Editing a nanobody against a DUF5615 domain-containing protein

The surface covered by this nanobody spanned a helix, a neighboring strand and the loops around them on a DUF5615 domain-containing protein from the Terrabacteria group. Nothing was measured: all structures and outcomes here came from a structure prediction model.

Target sequence (possibly one domain of the protein): MRLLLDAHFDPAVARTLRERGHDVMAAVDLGPEVYQASDAELLEFAAAESRALVTRNVRDFVLLHAEWLAQERSHAGIILVHTRTIPQGERGAEIRALERLLRKPPAVDLADSVIWLRP

Starting nanobody: QVQLVESGGGLVQPGGSLRLSCAASGIDSDVVIPGWYRQAPGKQRELVARSFDDGDTYYADSVKGRFTISRDNDKSTVYLQMNSLKPEDTAVYYCNILWLDDETGFLLASWGQGTQVTVSS

The predicted pose of the binder on its target:
């Protein structure tokens, strides 16, 4: 499973997961064309790289997902992080939840799917 | 088994009002994100309104200020109040509910069969 963290994540989260052998990138490390991209452009980039997009922007990515399905456009998955369950800025909690998912991924492919990250 | 049943459609004159209802059964989830789509003849299905888990809402620009999505969680029912109706609102309206499957973590989608709304003088 390959991940892209949106620009609201601290790049240290991606770095720590990479040091542990996971294929995780942070948008803030990929230059302004990625971290300043619109939500649609970011999802396009993630899809082209076969990365599931990790985001806290629940509203906009639920809407974008529904739009893409209606247009028969494909993505490699969207992983929603709820601030009430994993507070923003809690890097340890973010790392633990993401690594748990990476070590035991769903049996079903994440393509064209939206999932909630479990704490 | 998830089942969504829409009602409240019909024929109405321009400027009139309708209230669509969507009765949901079989959803056992803490995260429920209901919405309404519509499809006019020869057009793609479009999202009209959505109610998010945190109380935020979305409305298509063409319906802002005229349509209101609401829910009654005790009745497992979603509503679309449609005011100041125009001929351009003529479409089949579909209830759509996104909901969390607690076992898998997946956000699943369920659809109703649709209800016809016709705005004609």
């Amino acid at each position: 499973m390959r991940l892209l963290l949106d620009a609201h994540f601290d790049p240290a989260v991606a770095r720590t997961l990479r040091e542990r052998g996971h294929d995780v990138m942070a948008a803030v490390d990929l230059g302004p064309e990625v971290y300043q991209a619109s939500d649609a452009e970011l999802l396009e980039f993630a899809a082209a790289e076969s990365r599931a997009l990790v985001t806290r922007n629940v509203r906009d990515f639920v809407l974008l997902h529904a739009e893409w399905l209606a247009q028969e456009r494909s993505h490699a998955g969207i992983i929603l992080v709820h601030t009430r369950t994993i507070p923003q800025g809690e890097r340890g909690a973010e790392i633990r939840a993401l690594e748990r998912l990476l070590r035991k991924p769903p049996a079903v492919d994440l393509a064209d799917s939206v999932i909630w990250l479990r704490p | 088994q998830v089942q969504l049943v829409e009602s409240g459609g019909g024929l109405v004159q321009p400027g009139g009002s309708l209230r669509l209802s969507c009765a949901a059964s079989g959803i056992d989830s803490d995260v429920v994100i209901p919405g309404w789509y519509r499809q006019a003849p020869g057009k793609q299905r479009e999202l009209v309104a959505r109610s998010f888990d945190d109380g935020d809402t979305y409305y298509a620009d063409s319906v802002k200020g005229r349509f209101t999505i609401s829910r009654d969680n005790d009745k497992s029912t979603v509503y679309l109040q449609m005011n100041s109706l125009k001929p351009e609102d003529t479409a089949v309206y579909y209830c759509n509910i996104l909901w969390l499957d607690d076992e898998t973590g997946f956000l699943l989608a369920s659809w109703g069969q649709g209800t016809q709304v016709t705005v004609s003088s």

Numbering runs sequentially along each chain and follows no antibody scheme. Initially, the nanobody's CDR2 lay over the target's helical Arg59, Val62 and Leu63, while CDR3 followed the strand from Ser113 to Trp116. Each candidate was compared with the reference, meaning the best design up to that point. All edits were made in the nanobody.

F52Y+F106K was predicted to be strongly deleterious. The model could not place this candidate reliably. In the reference, CDR2 Phe52 rested against the target's Arg59, Val62 and Leu63, and CDR3 Phe106 against its Pro106, Leu110, Ser113 and Ile115. A charged lysine plausibly suited that largely nonpolar patch poorly, though the tyrosine may have contributed.

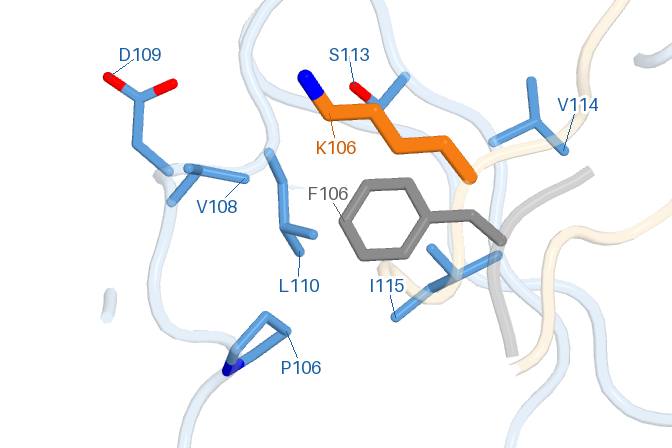
F106K beside target Pro106, Leu110 and Ile115, with the old side chain gray, the new one orange and target residues blue. Only one of the repeated predictions is pictured each time, with dashes for its possible hydrogen bonds; the text follows the consensus of the predictions, so the two can differ.

With F52D+Y58V, predicted affinity decreased sharply, and no dependable complex emerged. Both CDR2 rings had touched the target's Leu63. Replacing them with a carboxylate and a short branched side chain probably removed much of the nonpolar cover over the helix.

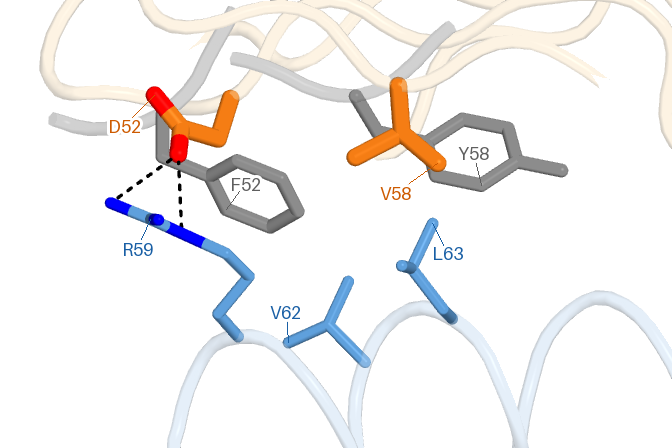
F52D+Y58V near target Arg59, Val62 and Leu63.

T57W+F106Y was computed to be highly unfavorable. The binding arrangement became uncertain, leaving no new contacts to inspect. CDR2 Thr57 had hydrogen-bonded to the target's Arg59 through its backbone. A bulky tryptophan might have displaced that backbone, or the hydroxyl of Tyr106 might have fitted badly where phenylalanine had sat.

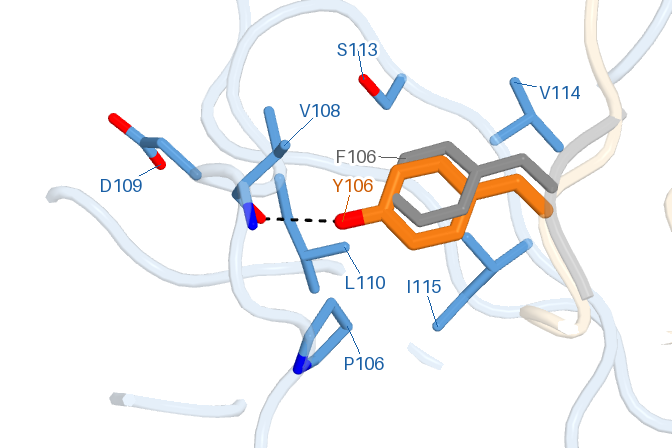
F106Y among target Pro106, Leu110, Ser113 and Ile115.

D53L+L98P was predicted to be strongly deleterious, with no trustworthy placement on the target. CDR2 Asp53 had formed a salt bridge with the target's Arg84, whereas CDR3 Leu98 only grazed its Val62. Proline restricts the backbone and lacks an amide hydrogen, so it may have distorted the base of CDR3.

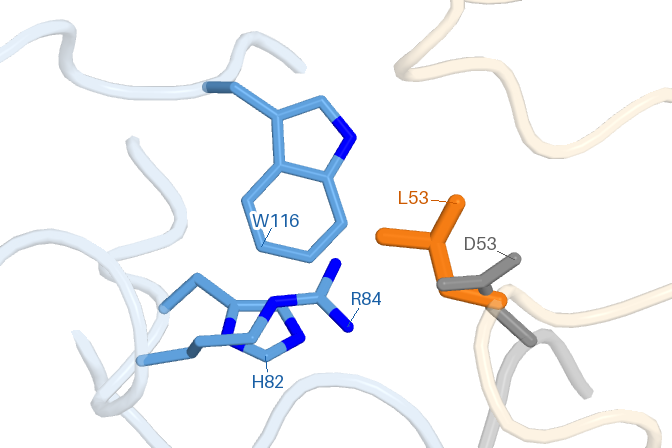
D53L near target His82, Arg84 and Trp116.

R50S+D53S, both in CDR2, was predicted to be neutral, so the reference stayed. Ser53 gave up the salt bridge to the target's Arg84, and position 50 remained marginal. The nanobody's Val31 left Trp116, while its framework Tyr37 and Arg45 reached the target's Ala70, with Tyr37 also meeting Ala66. Either those gains offset the losses, or the bridge had mattered little.

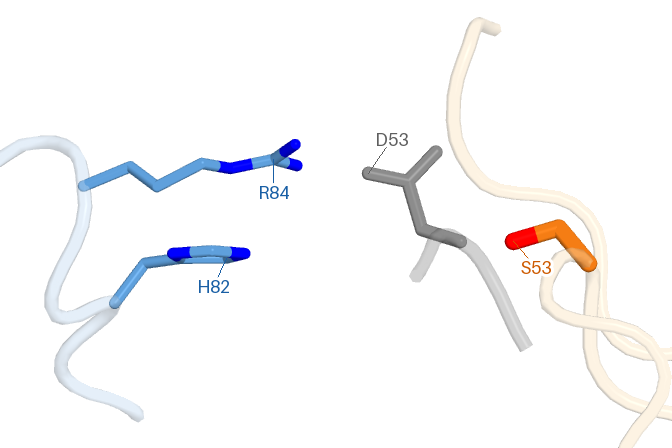
D53S near target His82 and Arg84.

L100W+D102Y, in CDR3, left predicted affinity essentially unchanged and was not kept. Leu100 had touched the target's Trp116; tryptophan also reached Leu80, Val114 and Ile115. Tyr102 preserved the backbone hydrogen bond to the target's Arg118. However, the nanobody's Val31 lost Trp116 and its Asp53 lost Arg84, perhaps cancelling any benefit of the larger ring.

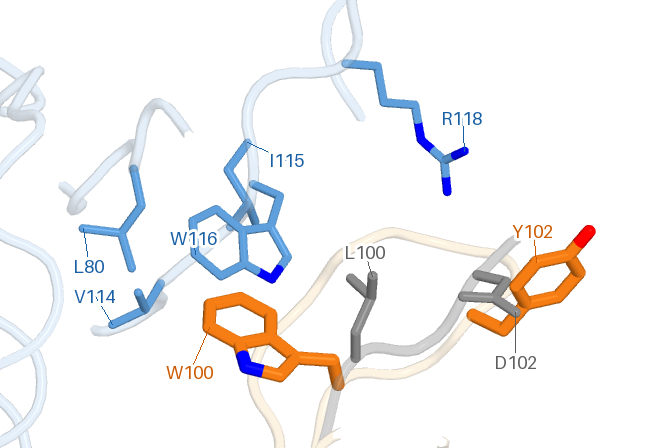
L100W+D102Y with target Leu80, Val114, Ile115, Trp116 and Arg118.

I33F+A109S was predicted to be beneficial and became the reference. CDR1 Ile33 had made no consistent contact, but phenylalanine reached the target's Val58 and Trp116, spanning helix and strand. CDR3 position 109 had no stable contact before or after. The new ring was therefore the likelier cause, although it was not tested alone.

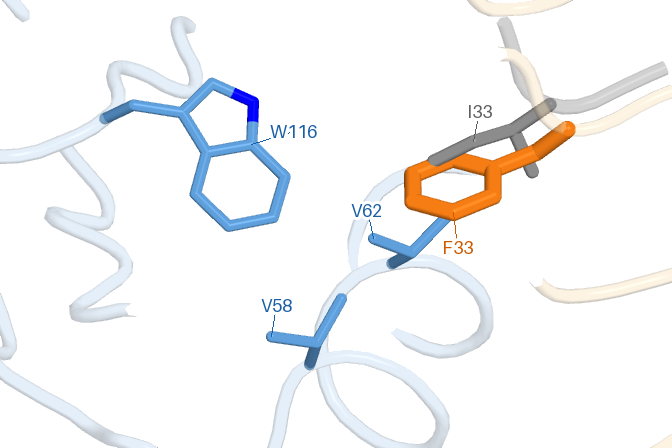
I33F with target Val58, Val62 and Trp116.

With D53L+D56E+L100V, predicted affinity increased greatly, and all three edits were carried forward. Asp53, by then hydrogen-bonded to the target's His82, became a leucine lying against His82 and Trp116. CDR2 Glu56 leaned on the target's Arg59 without the salt bridge that aspartate had made, and the smaller Val100 still touched Trp116.

The surroundings shifted too. The nanobody's Asp30 and Asp102 gained salt bridges to Arg118, and its Asp54 gained one to Arg84. Its Phe33 left Val58, and the backbone hydrogen bonds from positions 102 and 103 to Arg118 disappeared. Nonpolar cover on Trp116 with charge pairs around it could explain the gain, but no edit could be credited individually. Leucine's tolerance here also cast suspicion on proline in the earlier D53L+L98P.

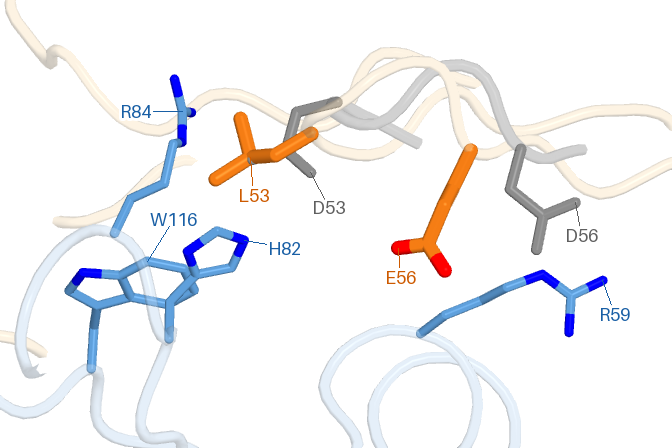
D53L+D56E with target Arg59, His82, Arg84 and Trp116.

F33G+F52M+F106V was computed to be very unfavorable, and the model settled on no convincing complex. The candidate removed rings from the target's Trp116, from its helix and from the patch around Ile115, where Phe106 now also reached Val108. Methionine and valine are hydrophobic, but probably could not reproduce those broad, flat surfaces, and glycine offered no side chain.

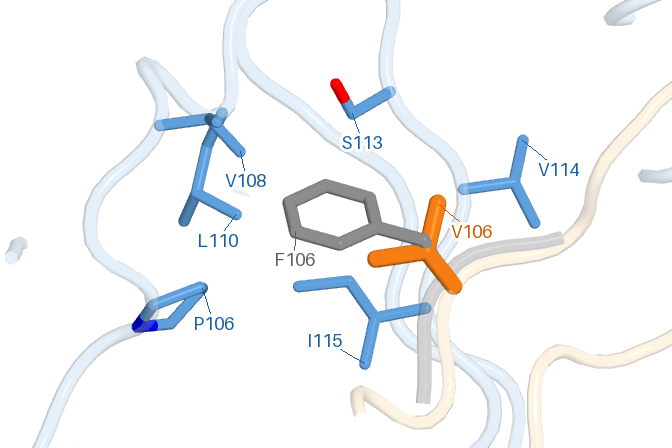
F106V near target Pro106, Val108, Leu110 and Ile115.

For D30Y+F52Y+F106I, predicted affinity decreased. CDR1 Tyr30 traded the salt bridge with the target's Arg118 for contact with Trp116, and the nanobody's Asp102 reverted from a salt bridge to a backbone hydrogen bond. Tyr52 lost Leu63, while Ile106 retained only the target's Pro106 and Ile115. New contacts from the nanobody's Phe33 to Val58 and Tyr58 to Arg59 apparently did not compensate.

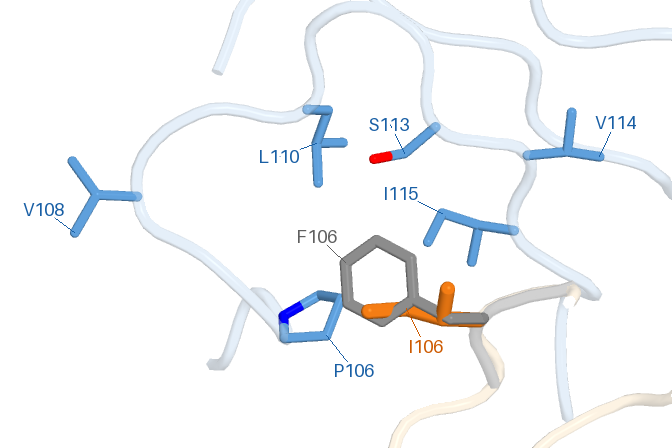
F106I with target Pro106, Val108, Leu110, Ser113 and Ile115.

L98M+F106V+L107Y, all in CDR3, was predicted to be severely deleterious. Its position on the target could not be established. Leu98 had been peripheral, but Leu107 had engaged the target's Val114 through both side-chain contact and a hydrogen bond between backbones. Shrinking Phe106 while enlarging its neighbor may have upset that strand pairing.

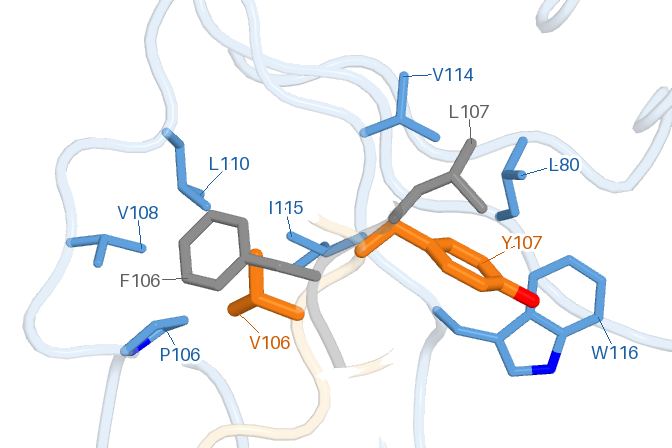
F106V+L107Y near target Pro106, Leu110, Val114, Ile115 and Trp116.

Predicted affinity decreased steeply with F33L+E56D+V100D. Leu33 lost the target's Trp116 and merely brushed Val62, while Asp100 put a charge against the tryptophan ring, likely at a cost in desolvation. The nanobody's Leu53 also left Trp116, and its Asp30 lost Arg118. Asp56 restored the salt bridge to Arg59, which did not rescue the candidate.

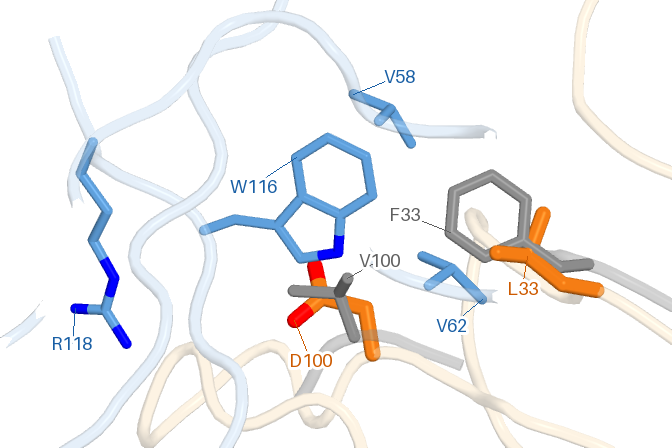
F33L+V100D near target Val58, Val62, Trp116 and Arg118.

D54H+V100I+L107I was computed to be strongly unfavorable. CDR2 His54 still touched the target's Arg84 and hydrogen-bonded to it, but lacked aspartate's salt bridge and its hydrogen bond to His82. Both isoleucines kept their predecessors' contacts, and the nanobody's Phe33 gained Val58 and Val62. The lost charge pair was the clearest suspect, though subtler strain from the isoleucines remained possible.

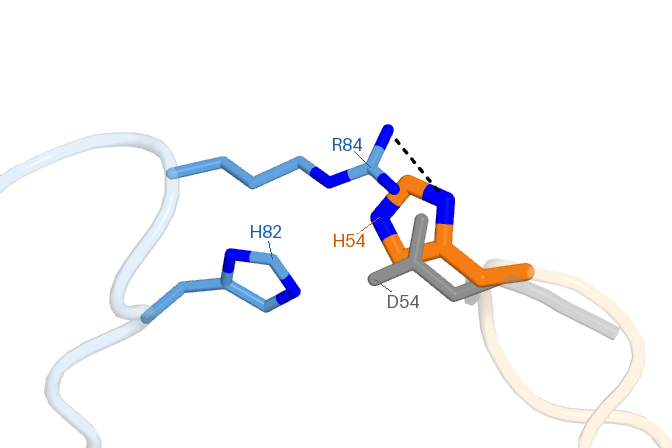
D54H beside target His82 and Arg84.

D30L+D54S+D102T caused a large decrease in predicted affinity. It removed the acids paired with the target's Arg84 and Arg118. Leu30 and Ser54 found no lasting partners, and Thr102 made only a backbone hydrogen bond to Arg118. The nanobody's Leu53 also slipped off His82 and Trp116, although Phe33 gained Val58. The acids may thus have helped hold nearby nonpolar contacts in place.

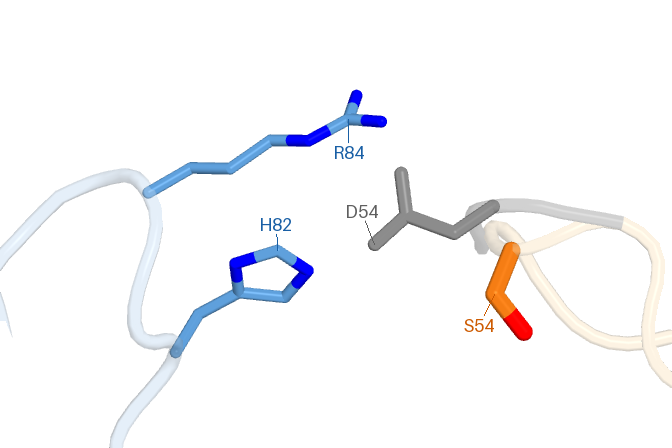
D54S near target His82 and Arg84.

F33I+Y58R+G105Q was predicted to be deleterious. Ile33 only skimmed the target's Trp116. Arg58 kept Leu63 and paired with the target's Asp60, but sat near the like charge of Arg59. CDR3 Gln105 preserved glycine's backbone hydrogen bond with Trp116 and added contact with Arg118, including a hydrogen bond to its backbone. These additions seemed outweighed, especially as the nanobody's Leu53 lost His82 and its Thr57 lost Arg59.

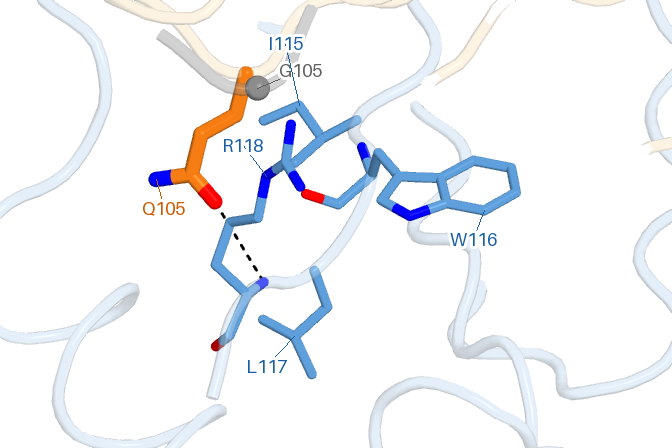
G105Q beside target Ile115, Trp116, Leu117 and Arg118.

D30E+F52L was computed to be unfavorable. Glu30 kept the charge but not the salt bridge to the target's Arg118, suggesting that side-chain length mattered. Leu52 held Arg59 and Leu63 but lost Val62. The nanobody's Phe33 moved from Trp116 to Val62, and its Glu56 and Thr57 both let go of Arg59.

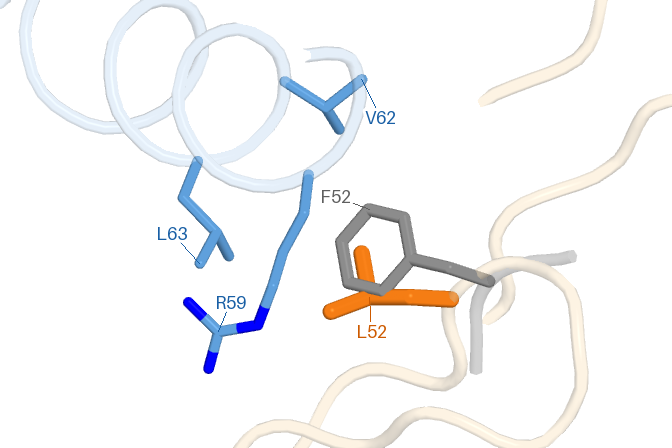
F52L with target Arg59, Val62 and Leu63.

With D30W+F33I+F52W, predicted affinity decreased substantially. Trp30 lay against the target's Trp116 and Arg118 in place of the salt bridge, while Ile33 and Trp52 kept the phenylalanines' partners. The nanobody's Glu56 gained a salt bridge to Arg59 and Asp102 a backbone hydrogen bond to Arg118, but Thr57 lost Arg59 and Tyr58 lost Leu63. The larger ring may have crowded CDR2, though the contacts did not fully explain so large a drop.

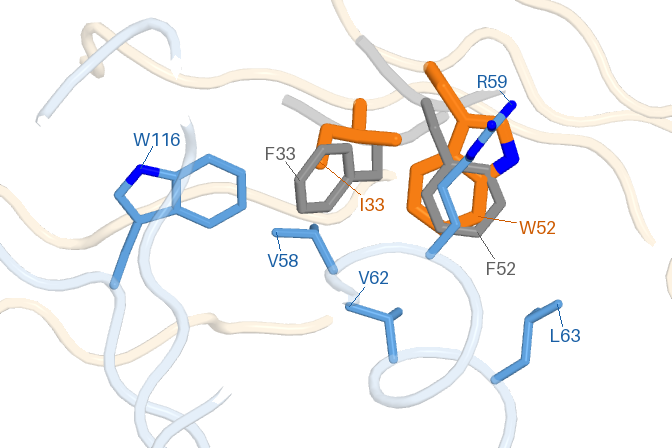
F33I+F52W with target Val58, Arg59, Val62, Leu63 and Trp116.

The best design overall carried I33F+D53L+D56E+L100V+A109S. Its interface was modelled confidently, and its predicted affinity was far above that of the start.

Final nanobody: QVQLVESGGGLVQPGGSLRLSCAASGIDSDVVFPGWYRQAPGKQRELVARSFLDGETYYADSVKGRFTISRDNDKSTVYLQMNSLKPEDTAVYYCNILWVDDETGFLLSSWGQGTQVTVSS

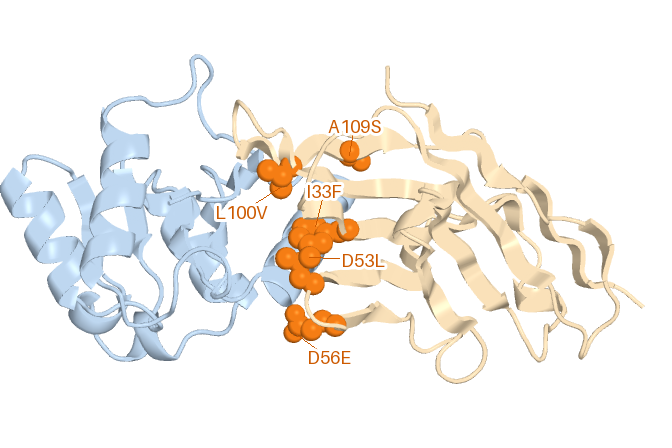
The final complex, with the target pale blue, the nanobody pale orange and side chains differing from the start as orange spheres.

For this target, the predictions favored nonpolar cover around Trp116, supplied by the nanobody's Val31, Phe33, Leu53 and Val100. They favored phenylalanine at 52 on the helix, supported by Glu56, the Thr57 backbone and Tyr58, and phenylalanine at 106 on the patch around Leu110 and Ile115. Beside it, Gly105 and Leu107 paired their backbones with the target strand. At the rim, the preference was for aspartates, at 54 for the target's Arg84 and at 30 and 102 for its Arg118.

Because edits always came in groups, these preferences remained inferences. The predictions argued against replacing the phenylalanines at 33, 52 or 106, even with other hydrophobic residues, and against removing the rim aspartates. Charge at 100 or 106, a positive residue near the target's Arg59 and proline at the base of CDR3 also looked best avoided.